User: The target is a chemoreceptor zinc-binding domain-containing protein from Rhodospirillales.

Target sequence: MIDISKARLVHLRWLLQLEKKIRHESAPALESCRTCELGKWIYSEALEKYSAYPEISFLEKRHRHFHETADILVKLFSERNFVEAEVALDELKRDSQDLIFMLTMFEYRYTGFNETS

Starting antibody Fv, numbered sequentially along each chain: VH: EVQLVQSGAEVKKPGASVKVSCKASGYTFTRYNMHWVRQAPGQGLEWIGGIFPREGLSKYRQKFQGRVTMTADTSTSTVYMELSSLRSEDTAVYYCARLQIRRHKKKVSTYFDVWGQGTLVTVSS VL: DVQVTQSPSSLSASVGDRVTITCRSSQSDPKYKDQNFISWYLHKPGKAPQLLIYENSKRASGVPDRFSGSGSGTDFTLTISSLQPEDFATYYCMQFWVPVVTFGQGTKVEIK

Structure prediction before any mutation:
Amino acid sequence: MIDISKARLVHLRWLLQLEKKIRHESAPALESCRTCELGKWIYSEALEKYSAYPEISFLEKRHRHFHETADILVKLFSERNFVEAEVALDELKRDSQDLIFMLTMFEYRYTGFNETS
Amino acid sequence: EVQLVQSGAEVKKPGASVKVSCKASGYTFTRYNMHWVRQAPGQGLEWIGGIFPREGLSKYRQKFQGRVTMTADTSTSTVYMELSSLRSEDTAVYYCARLQIRRHKKKVSTYFDVWGQGTLVTVSS
Amino acid sequence: DVQVTQSPSSLSASVGDRVTITCRSSQSDPKYKDQNFISWYLHKPGKAPQLLIYENSKRASGVPDRFSGSGSGTDFTLTISSLQPEDFATYYCMQFWVPVVTFGQGTKVEIK
């Protein structure tokens, strides 16, 4: 079972470390969308267990796009294409915020945090 | 009784900012998302965005991204919406609304069950 | 993004008439069609919107039984079985399809 609060923190740290590494190093090697902690949960458990919840399909799609954008960003920096790299970085930050929001909404909808009569 | 009470009407000039408050009572504030919806004159209801008061996380409709900020103060059970760089087309009544989530088996429905009274924001030179 | 389309945009009706308003969701994926849930709201000038129907057909507390909702999949209906003077208002359907809220454009019900 995934801890959504921990997954948010791990994801935020990952983004901050990526930005820092790019600004101080050449192209770092990135985890694939299947090998990071959130990806392992999505592909080994969530897609099957929560198939009735459209959130899971959206999470998978958004998470995969996030990693694709991160790969593009690293490539653009390695090519010294800084104008397009800044565009990709902005997109990556938006993807991260959307992903975090969807994880949080999934937690609310899956666990029923709101009051019921 | 669940209630959402909003701050009073505002008159602003183009380029200014406005901050509208929504005070919640009668329920556990941190268990529900709060959303903002507006209606400009002659227009329908338009969703602006929402906030998770417990996490302090927000999501905005794309057209408002960069101009809107939602915050929550759990000590006063109050949500704030700030809209910057105001234009005449931002003239509208702004509503806060509580998002209800109802789960039964594998089905989830989500809707606005309680609304604030509305806050008129007028943007004019 | 999911869109919801209301029909008609406006209508004129007399007290006692049966009124039907429709709402169609653009979310047509067969895998998730049974997860389409519509809520309906009544809105009068100078007042807050009021929840009428949630989960397609469930009446909110205090809403008179002349209001009913039906539909599933992509097509949904709000029915007022016998229109009353207080029912002249604008009606909106709404769908939450994570993470986006989408309102229909509204249906204005006028007296005539």
């Amino acid at each position: 079972m995934i801890d959504i609060s921990k997954a948010r923190l791990v994801h935020l740290r990952w983004l901050l470390q990526l930005e820092k590494k790019i600004r101080h190093e050449s192209a770092p090697a990135l985890e694939s969308c299947r090998t990071c902690e959130l990806g392992k949960w999505i592909y080994s458990e969530a897609l099957e267990k929560y198939s009735a919840y459209p959130e899971i399909s959206f999470l998978e799609k958004r998470h995969r796009h996030f990693h694709e954008t991160a790969d593009i960003l690293v490539k653009l920096f390695s090519e010294r294409n800084f104008v397009e790299a800044e565009v990709a970085l902005d997109e990556l930050k938006r993807d991260s915020q959307d992903l975090i929001f969807m994880l949080t909404m999934f937690e609310y909808r899956y666990t029923g945090f709101n009051e019921t009569s | 009784e669940v209630q959402l009470v909003q701050s009073g009407a505002e008159v602003k000039k183009p380029g200014a900012s406005v901050k509208v408050s929504c005070k919640a009572s009668g329920y556990t504030f941190t268990r529900y998302n709060m959303h903002w919806v507006r209606q400009a004159p002659g227009q329908g209801l338009e969703w602006i965005g929402g906030i998770f008061p417990r996490e302090g996380l927000s999501k905005y409709r794309q057209k408002f991204q960069g101009r809107v900020t939602m915050t929550a103060d759990t000590s006063t059970s109050t949500v704030y919406m700030e809209l910057s760089s105001l234009r005449s087309e931002d003239t509208a009544v702004y509503y806060c609304a509580r998002l209800q989530i109802r789960r039964h088996k594998k089905k989830v429905s989500t809707y606005f069950d309680v609304w604030g009274q509305g806050t008129l924001v007028t943007v004019s030179s | 993004d999911v869109q919801v389309t209301q029909s008609p945009s406006s209508l004129s009706a007399s007290v006692g008439d049966r009124v039907t308003i429709t709402c169609r969701s653009s979310q047509s994926d067969p895998k998730y069609k049974d997860q389409n849930f519509i809520s309906w709201y009544l809105h009068k000038p100078g007042k807050a919107p009021q929840l009428l129907i949630y989960e397609n057909s469930k009446r909110a507390s205090g809403v008179p039984d002349r209001f009913s909702g039906s539909g599933s999949g992509t097509d949904f209906t709000l029915t007022i079985s016998s229109l009353q003077p207080e029912d002249f208002a604008t009606y909106y359907c709404m769908q939450f399809w994570v993470p986006v809220v989408t309102f229909g454009q509204g249906t204005k019900v006028e007296i005539k």

Reply: Every gain, loss or neutral effect described here, like every structure, is a computational estimate rather than a measurement.

User: What does light-chain Y32I do?

Reply: It is predicted to be damaging, so the start remains the running best. In CDR-L1, both tyrosine and isoleucine rest against target P54. A flat ring may suit that proline better than a branched side chain does. Elsewhere, heavy-chain R103 gains contact with target E115, while heavy-chain Y32 loses its packing against target N114.

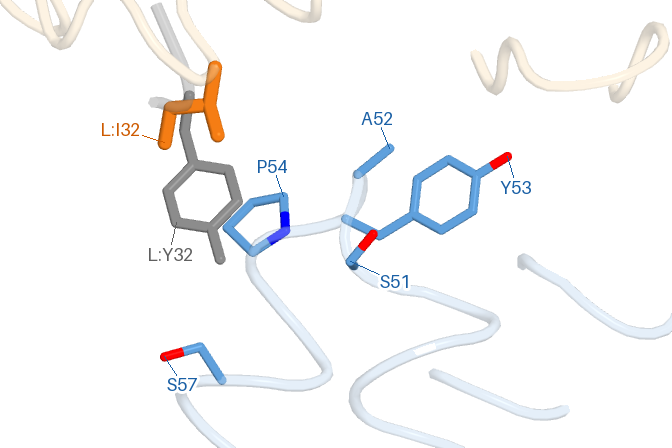
Light-chain Y32I near target S51, A52, Y53, P54 and S57, with the old side chain gray, the new one orange and target residues blue. Each close-up shows one of several predicted models, with close polar atoms joined by dashes; the discussion ignores those that don't recur across predictions.

User: What about heavy-chain Y32V together with heavy-chain L99I?

Reply: The predicted effect is strongly negative, and the pair is dropped. Y32 in CDR-H1 lies against target N114 and hydrogen-bonds to the backbone of target E115, while L99 in CDR-H3 only grazes target M105. The variant cannot be placed reliably on the target. Valine lacks tyrosine's reach and hydroxyl, but either mutation could be responsible.

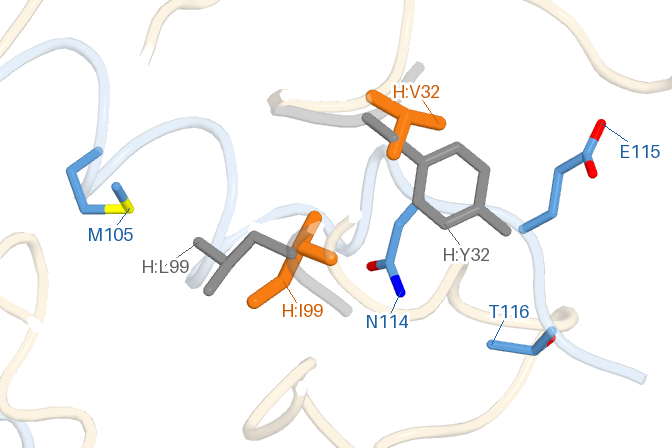
Heavy-chain Y32V and L99I, overlaid on the earlier design's pose, with target M105, N114, E115 and T116.

User: And heavy-chain E55S?

Reply: This mutation is predicted to be severely damaging and is not kept. The CDR-H2 glutamate contacts target T104 and Y108 and hydrogen-bonds to Y108, despite sitting near the like-charged target E107. With serine, no dependable binding arrangement emerges. The packing and hydrogen bond plausibly outweigh any repulsion.

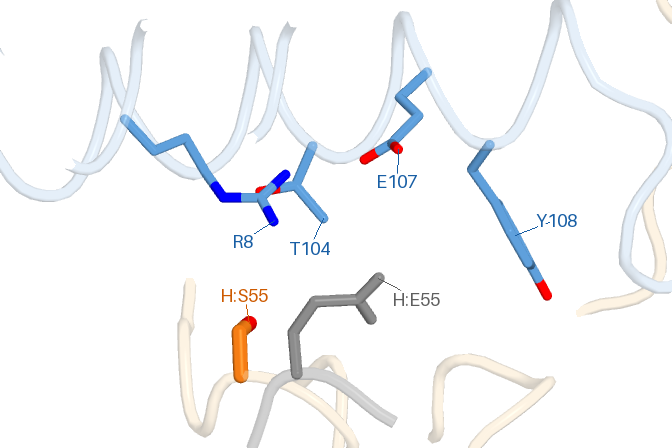
Heavy-chain E55S beside target R8, T104, E107 and Y108.

User: How does light-chain V98K fare?

Reply: Its predicted effect is very negative, so valine stays. This CDR-L3 residue nestles against target E55, F58 and M105. Lysine might seem a partner for that glutamate, but the variant has no trustworthy modelled complex. Putting a long, charged side chain against phenylalanine and methionine is probably costly.

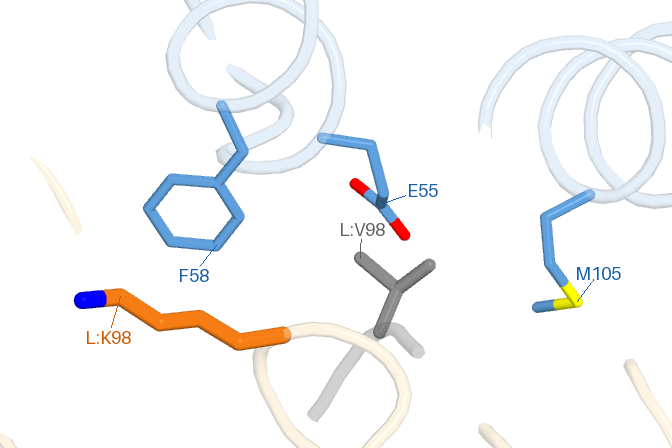
Light-chain V98K with target E55, F58 and M105.

User: What happens with heavy-chain Q100M?

Reply: It is predicted to be tolerated, leaving the running best unchanged. The CDR-H3 glutamine hydrogen-bonds to target N114, which methionine only brushes. Light-chain V98 also picks up contact with target P54. The hydrogen bond appears dispensable.

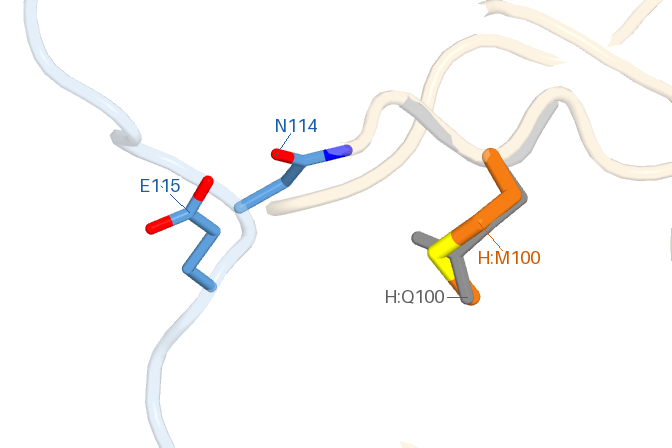
Heavy-chain Q100M near target N114 and E115.

User: Suppose heavy-chain L57Y is combined with light-chain Y32T?

Reply: The predicted effect is neutral, and neither is carried forward. In CDR-H2, tyrosine keeps leucine's contacts with target I100 and T104 and also reaches target R8. The light-chain threonine still meets target P54. Heavy-chain L99 gains packing against target M105, while heavy-chain Y32 loses it against target N114. Both mutations may be harmless, or their effects may cancel.

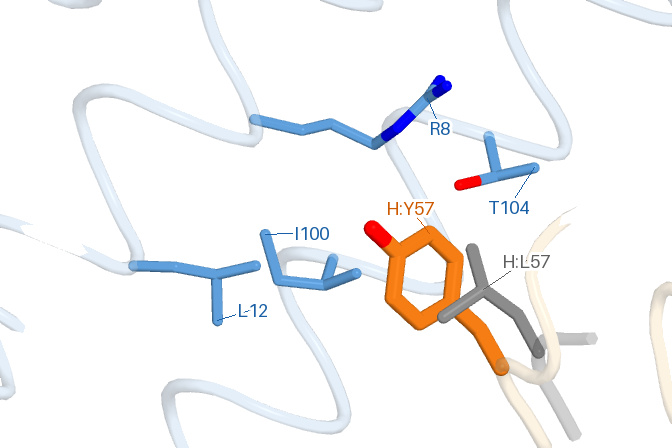
Heavy-chain L57Y among target R8, L12, I100 and T104.

User: What about light-chain W97F plus light-chain V98L?

Reply: Together they are predicted to be damaging, and both are set aside. In CDR-L3, phenylalanine preserves tryptophan's contacts with target P54 and F58. Leucine keeps valine's contacts with target E55 and M105 but loses F58, and light-chain Y32 gains target Y53. The fit around F58 may depend on shape as well as hydrophobicity, though neither mutation can be singled out.

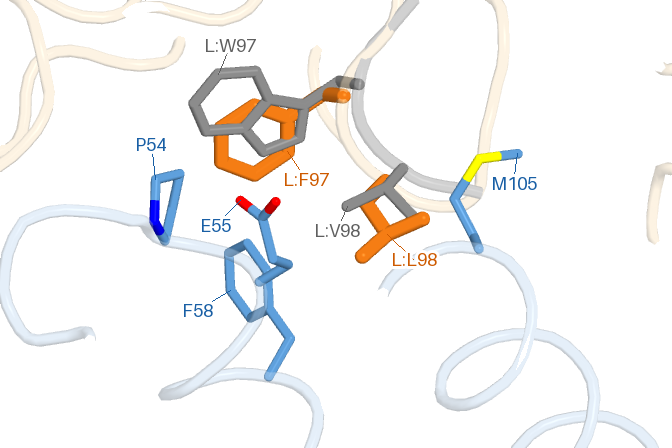
Light-chain W97F and V98L with target P54, E55, F58 and M105.

User: What does light-chain P99Y do?

Reply: It is predicted to be advantageous, and this variant becomes the running best. The CDR-L3 proline contacts only target F101, whereas tyrosine spreads across target E55, F101, M102 and M105. Neighboring light-chain V98 gives up target E55 and M105. Further away, light-chain Y32 and Q35 gain target Y53, heavy-chain R103 forms a salt bridge with target E115, and heavy-chain Y32 loses packing against target N114. The benefit could come from covering more of this hydrophobic helix face, or from freeing the loop of proline's backbone constraint.

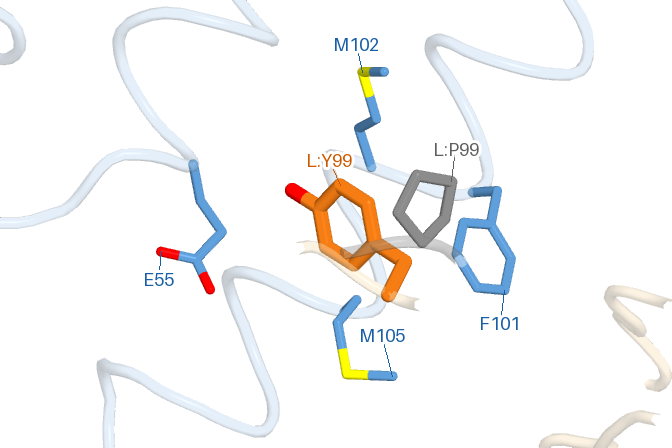
Light-chain P99Y against target E55, F101, M102 and M105.

User: And heavy-chain H104K on that background?

Reply: The change is predicted to be tolerated but is not adopted. Neither histidine nor lysine at this CDR-H3 position makes lasting contact with the target, which may explain the indifference. Adjacent heavy-chain R103 loses a hydrogen bond to the backbone of target Y108 at no evident cost.

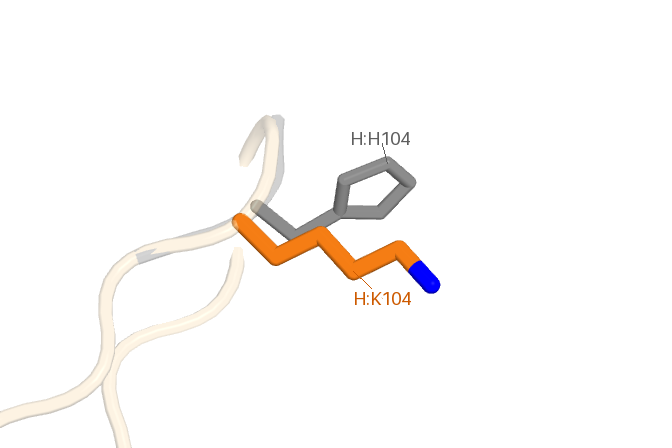
Heavy-chain H104K, with no target residue close enough to draw.

User: How does light-chain Y32N compare?

Reply: The predicted effect is negative, so tyrosine stays. In the running best, its ring covers target A52, Y53 and P54, where a loop meets a helix. Asparagine scarcely reaches P54, and light-chain Q35 loses target Y53. A small polar amide seems a poor substitute for the ring's broad surface.

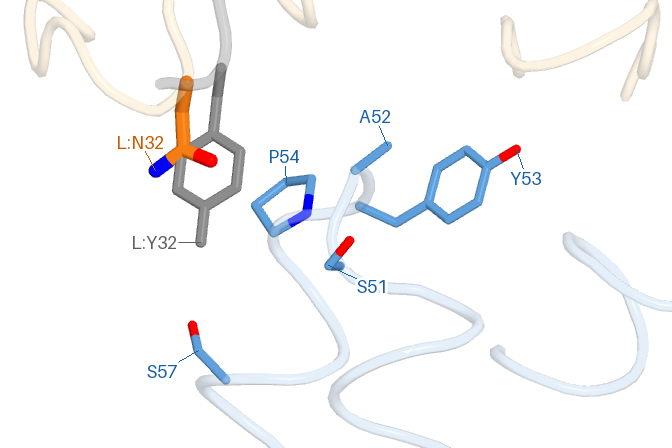
Light-chain Y32N near target S51, A52, Y53, P54 and S57.

User: What about light-chain Y32F with light-chain Y99G?

Reply: This pair is predicted to be tolerated, and the running best stands. Phenylalanine keeps target A52 and P54 and trades Y53 for S57. Glycine gives up tyrosine's broad packing and just skims target F101. Heavy-chain R103 shifts its hydrogen bond from the backbone of target Y108 to that of Y110 and leaves target R109, while light-chain Q35 loses target Y53. A large side chain at light-chain 99 therefore seems unnecessary, unless the phenylalanine compensates.

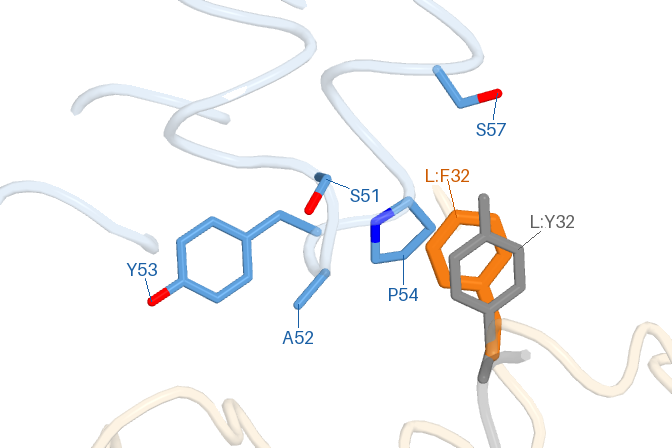
Light-chain Y32F beside target S51, A52, Y53, P54 and S57.

User: And light-chain Y32W alone?

Reply: Its predicted effect is neutral, so tyrosine is retained. Tryptophan covers target A52, Y53 and P54 as before and extends to S51, while heavy-chain R103 loses its hydrogen bond to the backbone of target Y108. Another aromatic ring apparently serves equally well, with no reward for extra size.

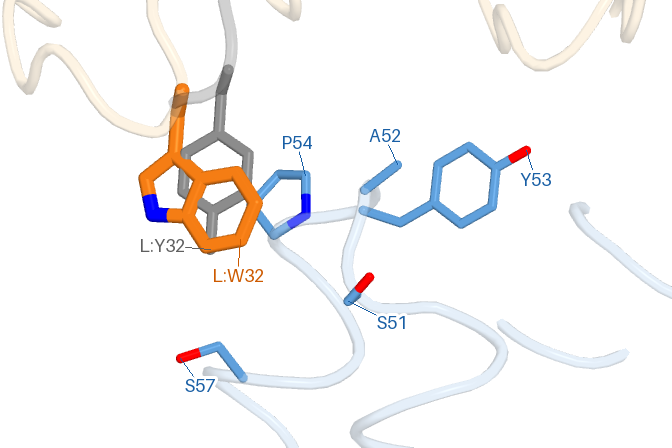
Light-chain Y32W with target S51, A52, Y53, P54 and S57.

User: What happens with heavy-chain N33M?

Reply: The predicted effect is positive, and it joins light-chain P99Y in the running best. The CDR-H1 asparagine makes only glancing contact with target M105 and Y108. Methionine settles against target F101 and M105. A longer, flexible, nonpolar side chain probably matches this hydrophobic surface better than an amide that prefers water or hydrogen-bond partners.

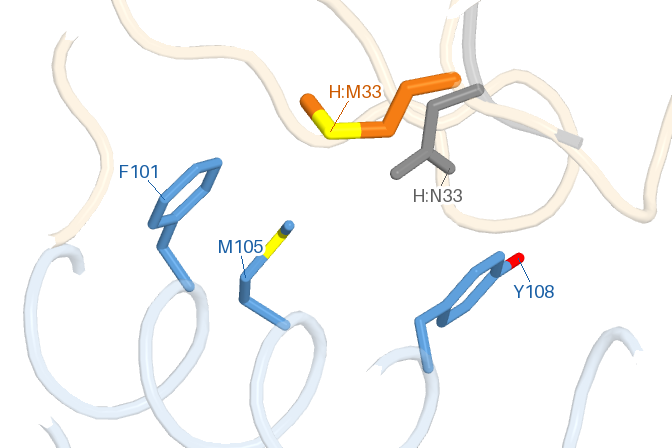
Heavy-chain N33M near target F101, M105 and Y108.

User: How does heavy-chain F52E fare?

Reply: It is predicted to be highly damaging and is discarded. The CDR-H2 phenylalanine spans target F101, T104, M105 and Y108. Glutamate keeps T104 and Y108 and hydrogen-bonds to Y108, but loses F101 and M105. Heavy-chain E55 gives up target T104 and its own hydrogen bond to Y108, leaving the vicinity of target E107 for a salt bridge with target R8. Heavy-chain L57 gains target F101. These new interactions apparently cannot replace an aromatic ring on the hydrophobic patch.

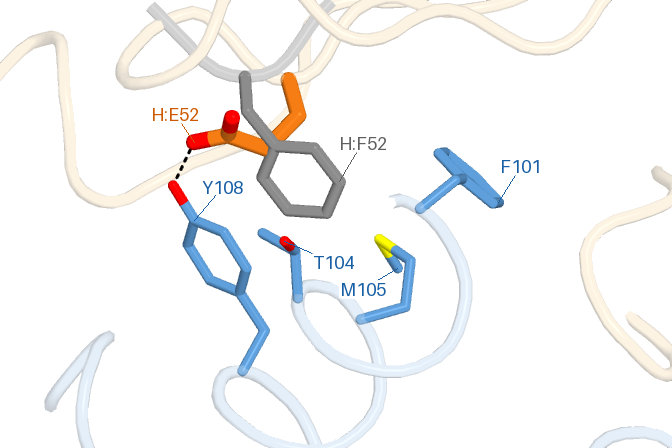
Heavy-chain F52E against target F101, T104, M105 and Y108.

User: What about heavy-chain H104K with light-chain Y99G?

Reply: The combination is predicted to be advantageous and becomes the running best. Heavy-chain 104 has no stable target contact before or after. At light-chain 99, packing against target E55, F101, M102 and M105 dwindles to faint contact with F101 and M105.

Elsewhere, heavy-chain R31 and Y32 gain packing against target F113 and N114, respectively, and heavy-chain R103 switches its hydrogen bond from the backbone of target Y108 to that of Y110. The backbones of heavy-chain T30 and K106 lose hydrogen bonds to target Y108 and Y53. These contacts do not clearly explain the gain, and neither mutation can take sole credit. Heavy-chain M33, now covering F101 and M105, may change what suits the surrounding loops.

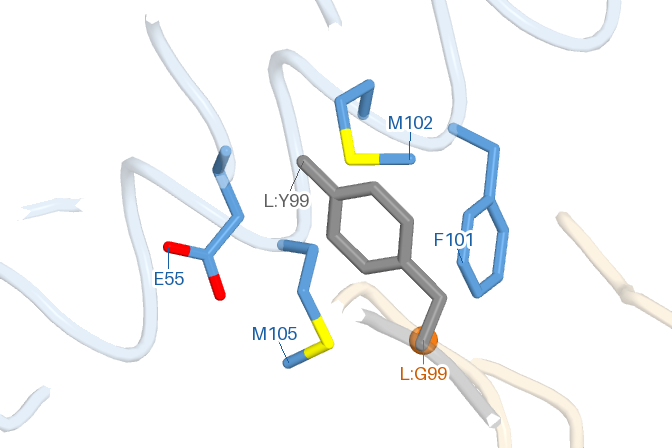
Light-chain Y99G with target E55, F101, M102 and M105.

User: Which design is best overall?

Reply: The variant carrying heavy-chain N33M and H104K with glycine at light-chain 99, a net P99G. Relative to the start, the predicted effect is strongly positive, and the interface is modelled with confidence.

Its sequence: VH: EVQLVQSGAEVKKPGASVKVSCKASGYTFTRYMMHWVRQAPGQGLEWIGGIFPREGLSKYRQKFQGRVTMTADTSTSTVYMELSSLRSEDTAVYYCARLQIRRKKKKVSTYFDVWGQGTLVTVSS VL: DVQVTQSPSSLSASVGDRVTITCRSSQSDPKYKDQNFISWYLHKPGKAPQLLIYENSKRASGVPDRFSGSGSGTDFTLTISSLQPEDFATYYCMQFWVGVVTFGQGTKVEIK

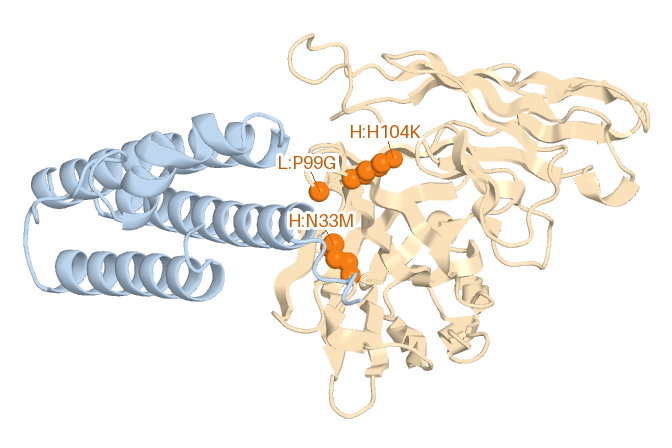
The whole final complex, with the target pale blue, the binder pale orange and side chains that differ from the start as orange spheres.

User: What does this target want from a binder?

Reply: The predictions favor nonpolar cover for the helix face bearing target F101, T104, M105 and Y108, supplied by aromatic heavy-chain F52 and flexible heavy-chain M33. At its edge, they favor glutamate at heavy-chain 55, hydrogen-bonded to target Y108. Around target P54 and F58, they favor keeping light-chain W97 and V98 together, with an aromatic ring at light-chain 32, although threonine there is tolerated alongside heavy-chain L57Y.

Heavy-chain 100 and 104 look more permissive, and both tyrosine and glycine at light-chain 99 appear in improved variants, so more contact is not always better. The predictions argue against charge at heavy-chain 52 or light-chain 98, serine at heavy-chain 55, isoleucine or asparagine at light-chain 32, and the pairing of heavy-chain Y32V with L99I.